Mutating a minibinder against a Magnetococcus anti-sigma-factor antagonist

Target sequence: MFELHVEGSSARLQLTGDLTIQQAAELKESCVQAVQSGDSLVLNLSGVTRIDLAGLQILCAMHRALVDEGKSLTLQGEIPKPFKETVHIAGFQGCLSADQTRLWK

Starting minibinder: MTEETKRRIVEMAERYVEAGGKEQLELLDEMPPTEVEVIFWKAAQIYIAARRGLLDEEELEDDEEFFESLEEELSPETLERLREFVKALAQ

The predicted pose of the binder on its target:
């Protein structure tokens, strides 16, 4: 379940369940909407149960799109262990930490 | 994986590496449909970015960890195919 909530210039994207190749189209659409919805995005990953390389590439592309537009990304909630392991193994730490933080180290 | 599919993956990787973040999101509509193909796509992205001098030291270290992890995740046959694929990119 992917829920986007917009309040003024701020957006919050709540991601729950699997973020795999099977959800790629729905996840990508949610990320596109999130990038367009404000100057700052709060991303909550605490409900994510699985993620693969496809899911990570989509989230990284969203992050780069925000940075390219001078917008911010902030993580809210606990980062699930499967997510941390996938980020490390997949070599995406630099993408998600570009200029903002090293969020998945 | 067919030669046509490999060629398409390389073409998509070249476009992806050159794109800005907004364009990268749009290019995800063309993401390969299987997990193995997405792995090959990532490997192509890494190689192309490295050849173009687009990676810093931290990114190069992350990429080494990616390839090391695949030795645990992939069958020997798939790993051999991936190594052949990457070697062909070096040509």
């Amino acid at each position: 379940m992917f829920e986007l909530h917009v309040e003024g210039s701020s957006a919050r994207l709540q991601l729950t369940g699997d973020l795999t190749i099977q959800q790629a189209a729905e996840l990508k659409e949610s990320c596109v909407q999130a990038v367009q919805s404000g100057d700052s995005l709060v991303l909550n990953l605490s409900g994510v149960t699985r993620i693969d390389l496809a899911g990570l590439q989509i989230l990284c592309a969203m992050h780069r799109a925000l940075v390219d537009e001078g917008k911010s990304l902030t993580l809210q909630g606990e980062i699930p262990k499967p997510f941390k392991e996938t980020v490390h193994i997949a070599g995406f730490q630099g993408c998600l930490s570009a200029d903002q933080t090293r969020l998945w180290k | 994986m067919t030669e046509e599919t490999k060629r398409r993956i390389v073409e998509m990787a070249e476009r992806y590496v050159e794109a800005g973040g907004k364009e990268q999101l749009e290019l995800l509509d063309e993401m390969p449909p299987t997990e193995v193909e997405v792995i090959f796509w990532k490997a192509a992205q890494i190689y192309i970015a490295a050849r173009r001098g687009l990676l810093d030291e931290e990114e190069l270290e992350d990429d080494e960890e990616f390839f090391e992890s695949l030795e645990e995740e992939l069958s020997p046959e798939t790993l051999e195919r991936l190594r052949e694929f990457v070697k062909a990119l070096a040509q």

The site on the antagonist is largely helical. It includes a nonpolar patch formed by target C31, V32, I58, A61 and M62, bordered by target K28, Q57, R64 and D68, and continues past target L53 to target H88–G94. The binder meets it mainly with helices 2, 3 and 4.

All structures and outcomes here come from computer prediction, and none from an experiment. Each candidate is built on and compared with the parent sequence, the best design up to that point. Target residues are always labeled as such; all others belong to the binder.

Candidate 1. L25A is predicted to be very harmful. In the parent sequence, L25 on helix 2 nestles against target C31, V32, A61 and M62. With alanine, the binder can no longer be placed reliably. A lone methyl group probably leaves too much of this nonpolar patch unfilled.

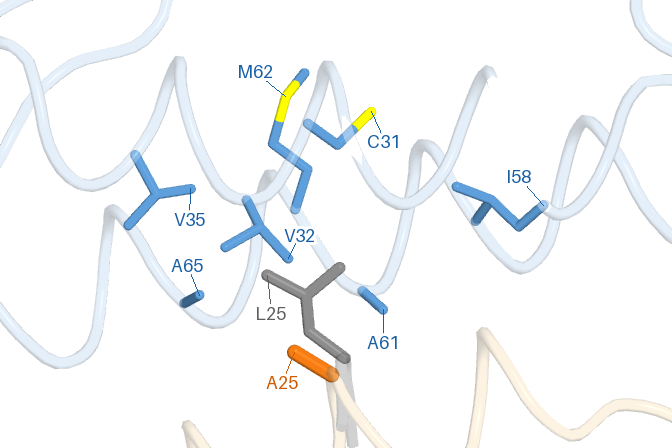
L25A overlaid on the earlier pose near target C31, V32, A61 and M62, with the old side chain gray, the new one orange and target residues blue. These views use one predicted model apiece and draw its polar contacts as dashes; a bond that most other predictions lack is treated as absent in the text.

Candidate 2. G20V/E58L is predicted to bind far worse, and its binding mode is uncertain. Loop residue G20 only grazes target D68, while E58 on helix 4 forms a salt bridge with target R102. Leucine cannot keep that charge pair, and valine may strain a turn suited to glycine. Either could be responsible.

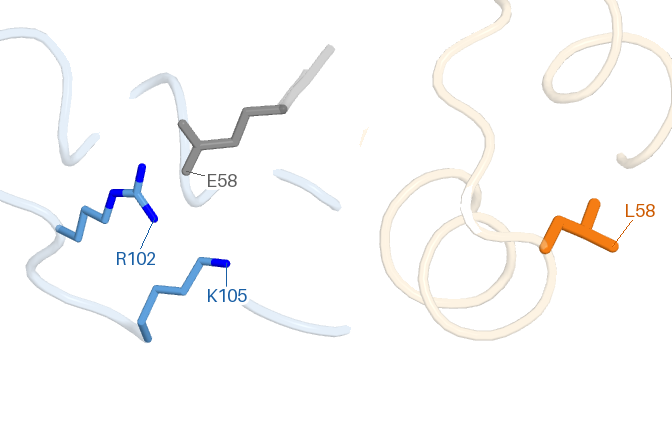
E58L overlaid on the earlier pose, with target R102 and K105.

Candidate 3. K22L/Q45Y underperforms in silico. On helix 2, position 22 trades light contact with target A65, D68 and E69 for packing against target V32 and V35. On helix 3, Q45 loses its hydrogen bond to target Q57, and the tyrosine merely brushes target R64. Y16 and L28 pick up contacts with target Q57, but the additions evidently do not offset the pair's cost.

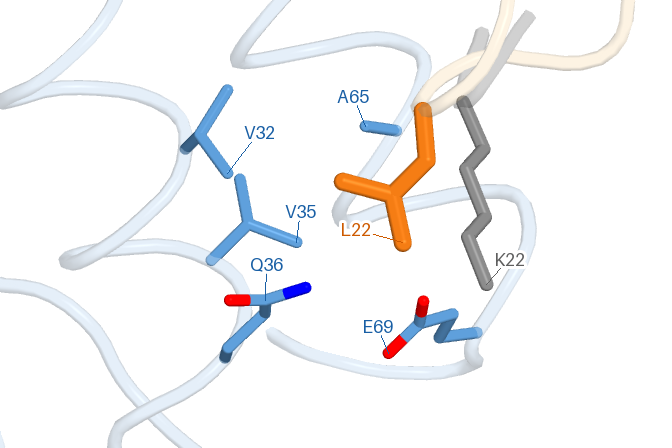
K22L with target V32, V35, A65 and E69.

Candidate 4. Q24N/D63E is predicted to bind worse. The shorter amide at position 24 on helix 2 still hydrogen-bonds to target R64. Position 63 on helix 4, previously without a lasting contact, now just reaches target G91. These contacts offer no clear reason for the decline.

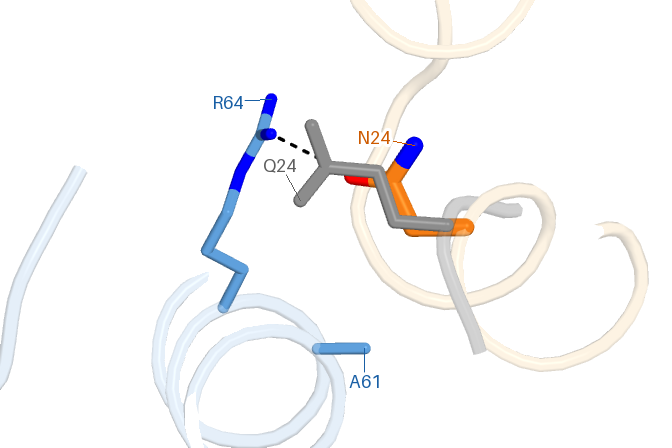
Q24N with target A61 and R64.

Candidate 5. G20D/I39V underperforms badly in silico and yields no dependable model of the complex. G20 lies at the edge of target D68, and I39 on helix 3 skims target L53. Aspartate could repel the target's carboxylate or distort the binder's loop, though the valine may contribute too.

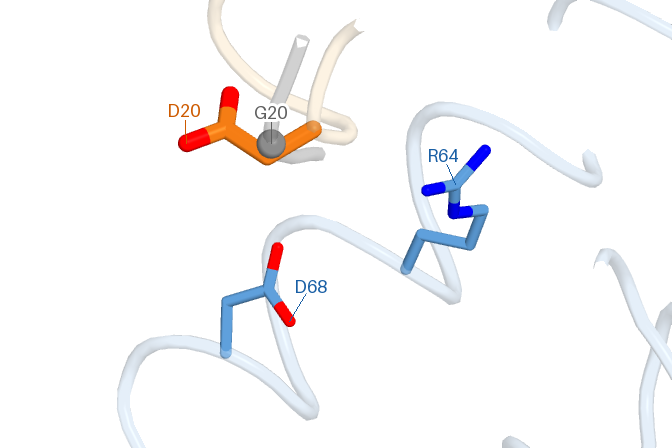
G20D with target R64 and D68.

Candidate 6. The pair M31N/V38A is predicted to be harmful. Loop residue M31 rests against target I21 and A54, a contact that polar asparagine gives up. On helix 3, alanine replaces the packing of V38 against target L53 with faint contacts to target L53 and Q57. L25 and L28 gain packing against target K28 and Q57, respectively, but Q45 loses its hydrogen bond. Reduced nonpolar coverage is a plausible cause.

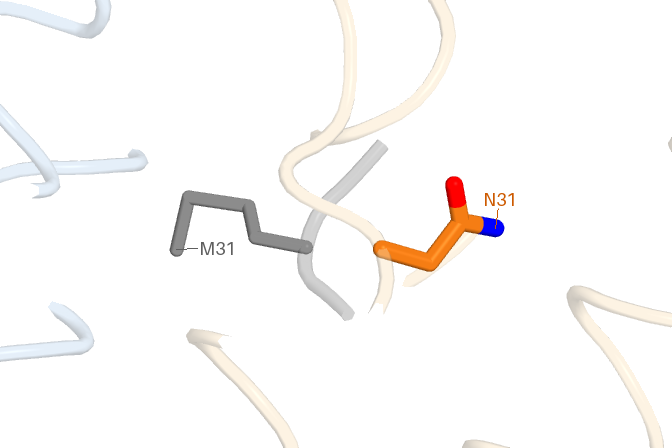
M31N, with the old binder overlaid on the new pose and no target residue near enough to show.

Candidate 7. On its own, I39V is predicted to bind worse. The slight contact with target L53 disappears, and the binder adopts a different pose. Since isoleucine contributes so little directly, its extra carbon may instead help hold helix 3 in place. The drop is milder than in candidate 5, suggesting that G20D adds a penalty of its own.

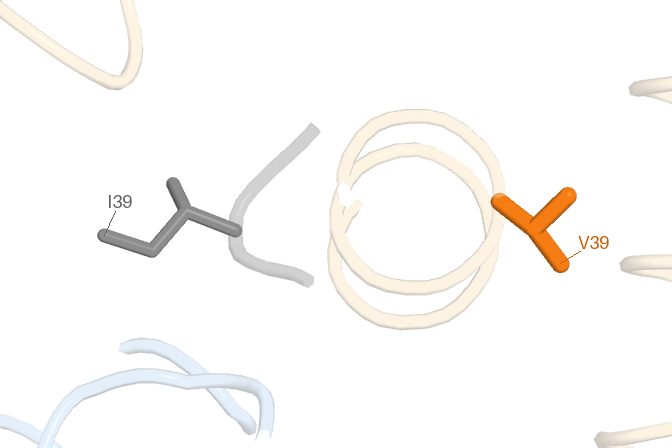
I39V, with the old binder overlaid on the new pose and no target residue within drawing range.

Candidate 8. V38N/Q45I is predicted to be highly harmful, leaving the binder without a well-defined position. Both mutations reverse the local chemistry on helix 3. A polar amide replaces the valine against target L53, and a hydrocarbon replaces the hydrogen-bond partner of target Q57. Their separate costs are unknown.

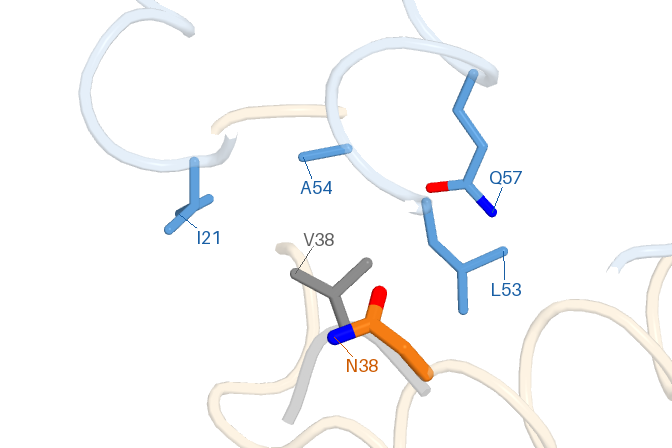
V38N with target I21, L53, A54 and Q57.

Candidate 9. L25S/S69D is predicted to bind much worse, and no convincing arrangement emerges. Serine is small and polar for the patch that L25 fills. On helix 4, S69 lies against target I89 and hydrogen-bonds to its backbone, a bond aspartate may be unable to copy. Given candidate 1, losing the leucine could be enough to explain the result.

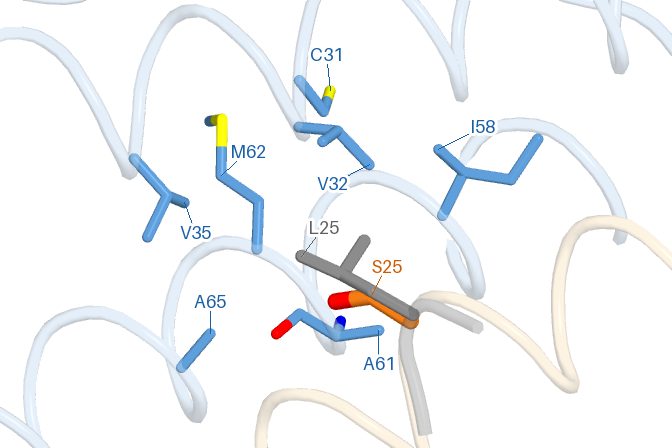
L25S overlaid on the earlier pose, with target C31, V32, A61 and M62.

Candidate 10. L25G underperforms by a wide margin in silico, again without a trustworthy complex. Glycine offers no side chain to target C31, V32, A61 and M62, and it also tends to loosen helices. Alanine favors helices yet fares similarly, so lost packing is the likelier shared cause.

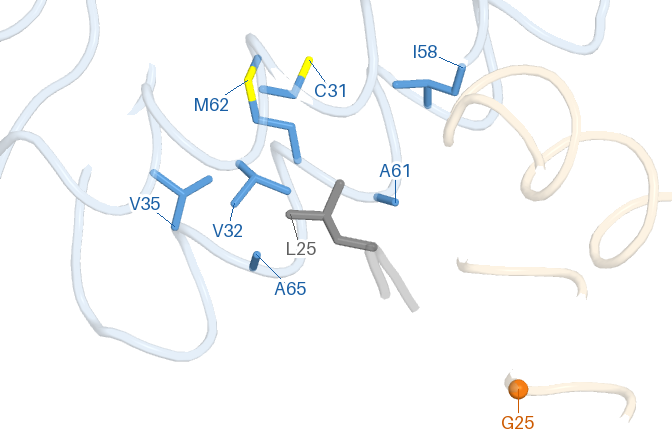
L25G overlaid on the earlier pose, with target C31, V32, A61 and M62.

Candidate 11. E65D/F66G is predicted to be severely harmful. In the parent sequence, E65 lightly touches target H88, I89 and Q93, while the F66 ring sits against target L53 and A90. Neither replacement keeps a stable contact, and the binder docks differently. Losing the ring probably matters, although both mutations may also weaken helix 4.

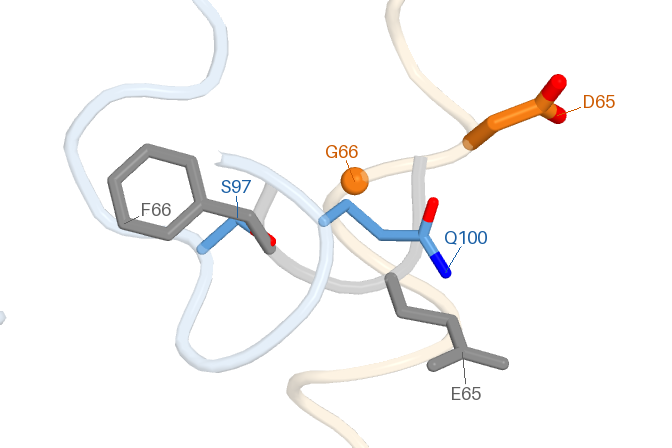
E65D/F66G, with the old binder overlaid on the new pose and target S97 and Q100 shown.

Candidate 12. F66V is predicted to bind worse. Valine keeps the position nonpolar but loses the contacts with target L53 and A90, and the pose changes. This single mutation suggests that hydrophobicity is not enough here and that the reach or flat shape of phenylalanine counts.

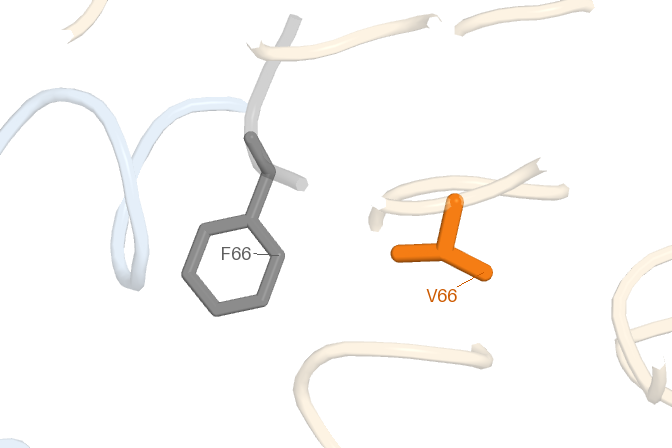
F66V, with the old binder overlaid on the new pose and no target residue close enough to appear.

Candidate 13. L25E/K42H underperforms heavily in silico, and the binder's placement is unresolved. Glutamate brings a charge to the nonpolar patch under L25. On helix 3, histidine replaces K42, whose long hydrocarbon stem lies along target L53 and F92. The earlier losses at position 25 make glutamate a likely culprit, so little can be concluded about histidine.

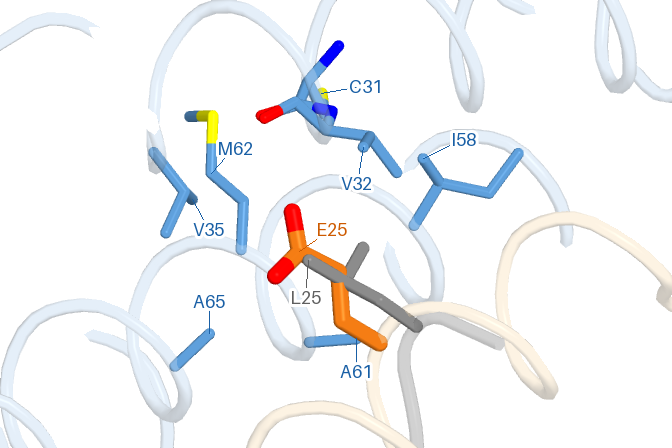
L25E overlaid on the earlier pose, with target C31, V32, A61 and M62.

Candidate 14. W41F is predicted to be helpful, and it becomes the parent sequence. Both the old and new rings on helix 3 make only slight contact with target Q57, while L25 gains packing against target K28. The smaller ring may let the helices settle more comfortably, but the contacts alone do not explain the improvement.

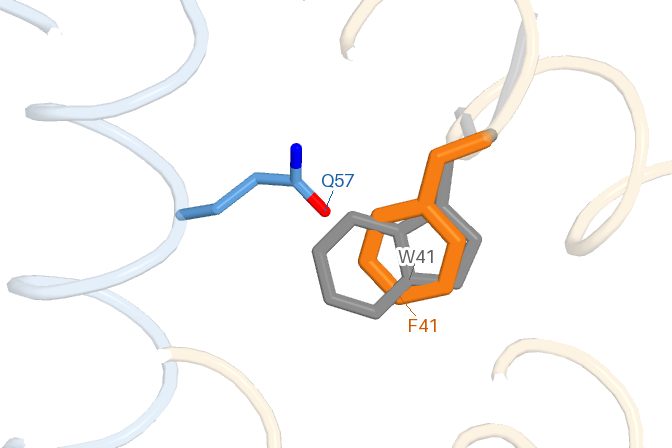
W41F with target Q57.

Candidate 15. F66I is predicted to bind far worse than the new parent sequence. Isoleucine loses the ring's contact with target L53, and as the binder shifts, V38 and K42 leave that residue too. Y16 and A19 gain hydrogen bonds to target Q57 and R64, respectively, and Q24 packs against target A61, without making up the difference. Like valine, this branched side chain seems a poor substitute for the ring.

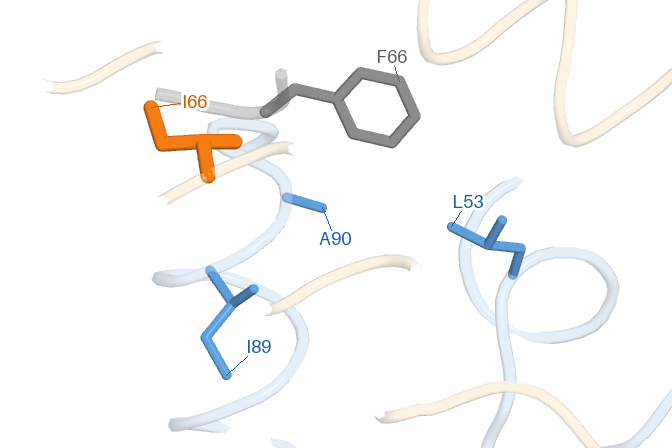
F66I with target L53, I89 and A90.

Candidate 16. G21E is predicted to be strongly harmful, and the model finds no reliable docking arrangement. In helix 2, G21 comes close enough to hydrogen-bond to target D68 through its backbone. Glutamate probably crowds this tight approach and sets one negative charge beside another.

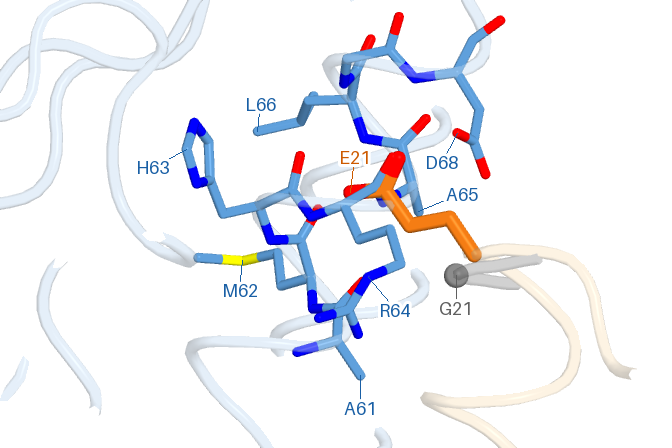
G21E overlaid on the earlier pose, with target A61, R64, A65 and D68.

Candidate 17. E59D/E73R outperforms the parent sequence in silico and replaces it, carrying W41F along. On helix 4, position 59 goes from no lasting contact to brushing target S97, while position 73 loses its slight contact with target I89. D62 now packs against target Q93 and E65 against target H88, and E35 no longer sits close to the like-charged target D52. The benefit may come from this subtle reseating, but neither mutation can be credited alone.

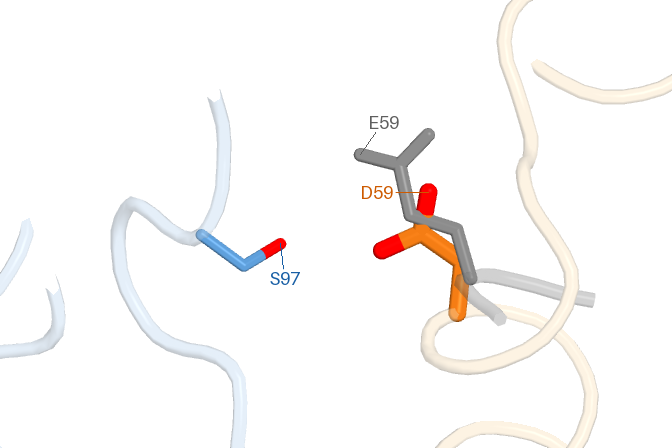
E59D with target S97.

Candidate 18. D29H is predicted to bind worse. On helix 2, D29 forms a salt bridge with target K28, which the mostly neutral histidine only grazes. New salt bridges appear elsewhere, from D59 to target R102 and K105 and from D62 to target R102. They apparently do not compensate for the lost charge pair.

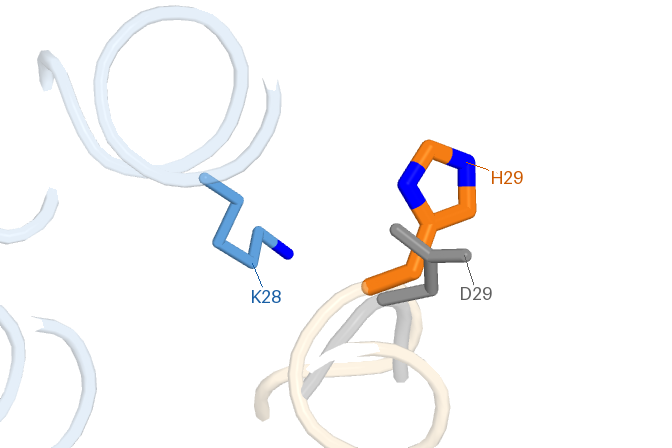
D29H with target K28.

Candidate 19. M31F underperforms in silico. In this parent sequence, M31 lies against target A54 and I58, whereas phenylalanine keeps only the first contact. D62 and E65 lose their packing against target Q93 and H88, although D59 and D62 gain salt bridges to target R102 and D29 packs against target K28. The rigid ring may fit this surface less well than flexible methionine.

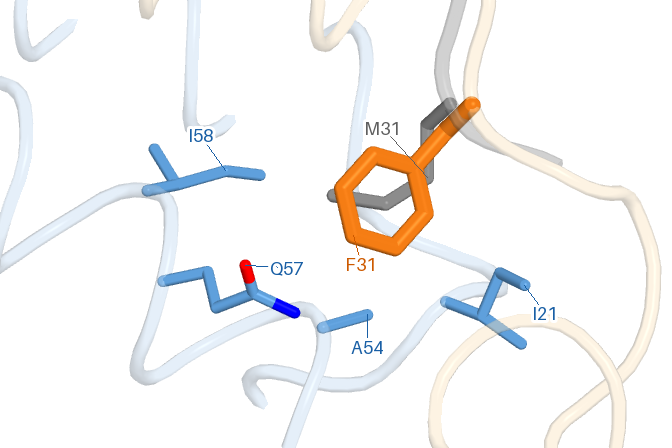
M31F with target I21, A54, Q57 and I58.

The best design overall is candidate 17, which carries W41F/E59D/E73R. It is predicted to bind far better than the starting minibinder, and its interface is modeled with confidence.

Final sequence: MTEETKRRIVEMAERYVEAGGKEQLELLDEMPPTEVEVIFFKAAQIYIAARRGLLDEEDLEDDEEFFESLEERLSPETLERLREFVKALAQ

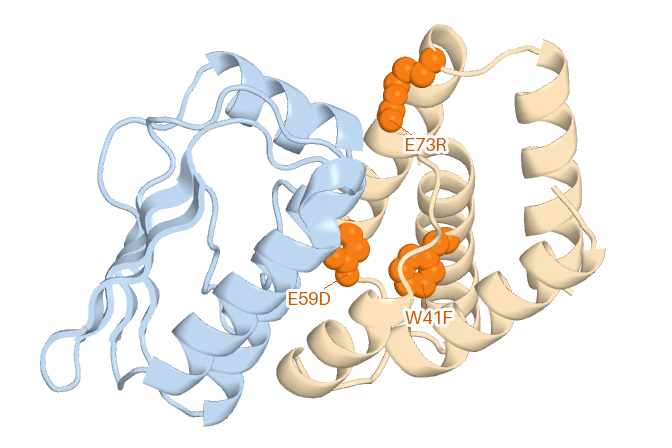
The whole final complex, with the target pale blue, the binder pale orange and the side chains that differ from the start as orange spheres.

For this target, the predictions favor a binder that covers two nonpolar areas. One takes leucine at position 25, against target V32, A61 and M62, with L28 and flexible M31 covering target I58 nearby. The other, around target L53, takes an aromatic ring at position 66, supported by V38 and the stem of K42. Shrinking position 25 or putting a small or branched residue at 66 is disfavored, as is trimming I39.

Around these areas, the models favor glycine at position 21 for the close approach to target D68 and an acidic residue at 29 for target K28. The best design also retains G20, a salt bridge from E58 to target R102, and hydrogen bonds from Q24, Q45 and S69 to target R64, Q57 and I89, respectively, though these positions change only in paired mutations. D62 and E65 add hydrogen bonds to the target H88–G94 stretch. Phenylalanine is preferred to tryptophan at 41, where it packs against target Q57 in the final model, and D59 and R73 are favored as a pair. The predictions argue against placing an acid next to target D68 or trading established contacts for extra salt bridges at the rim.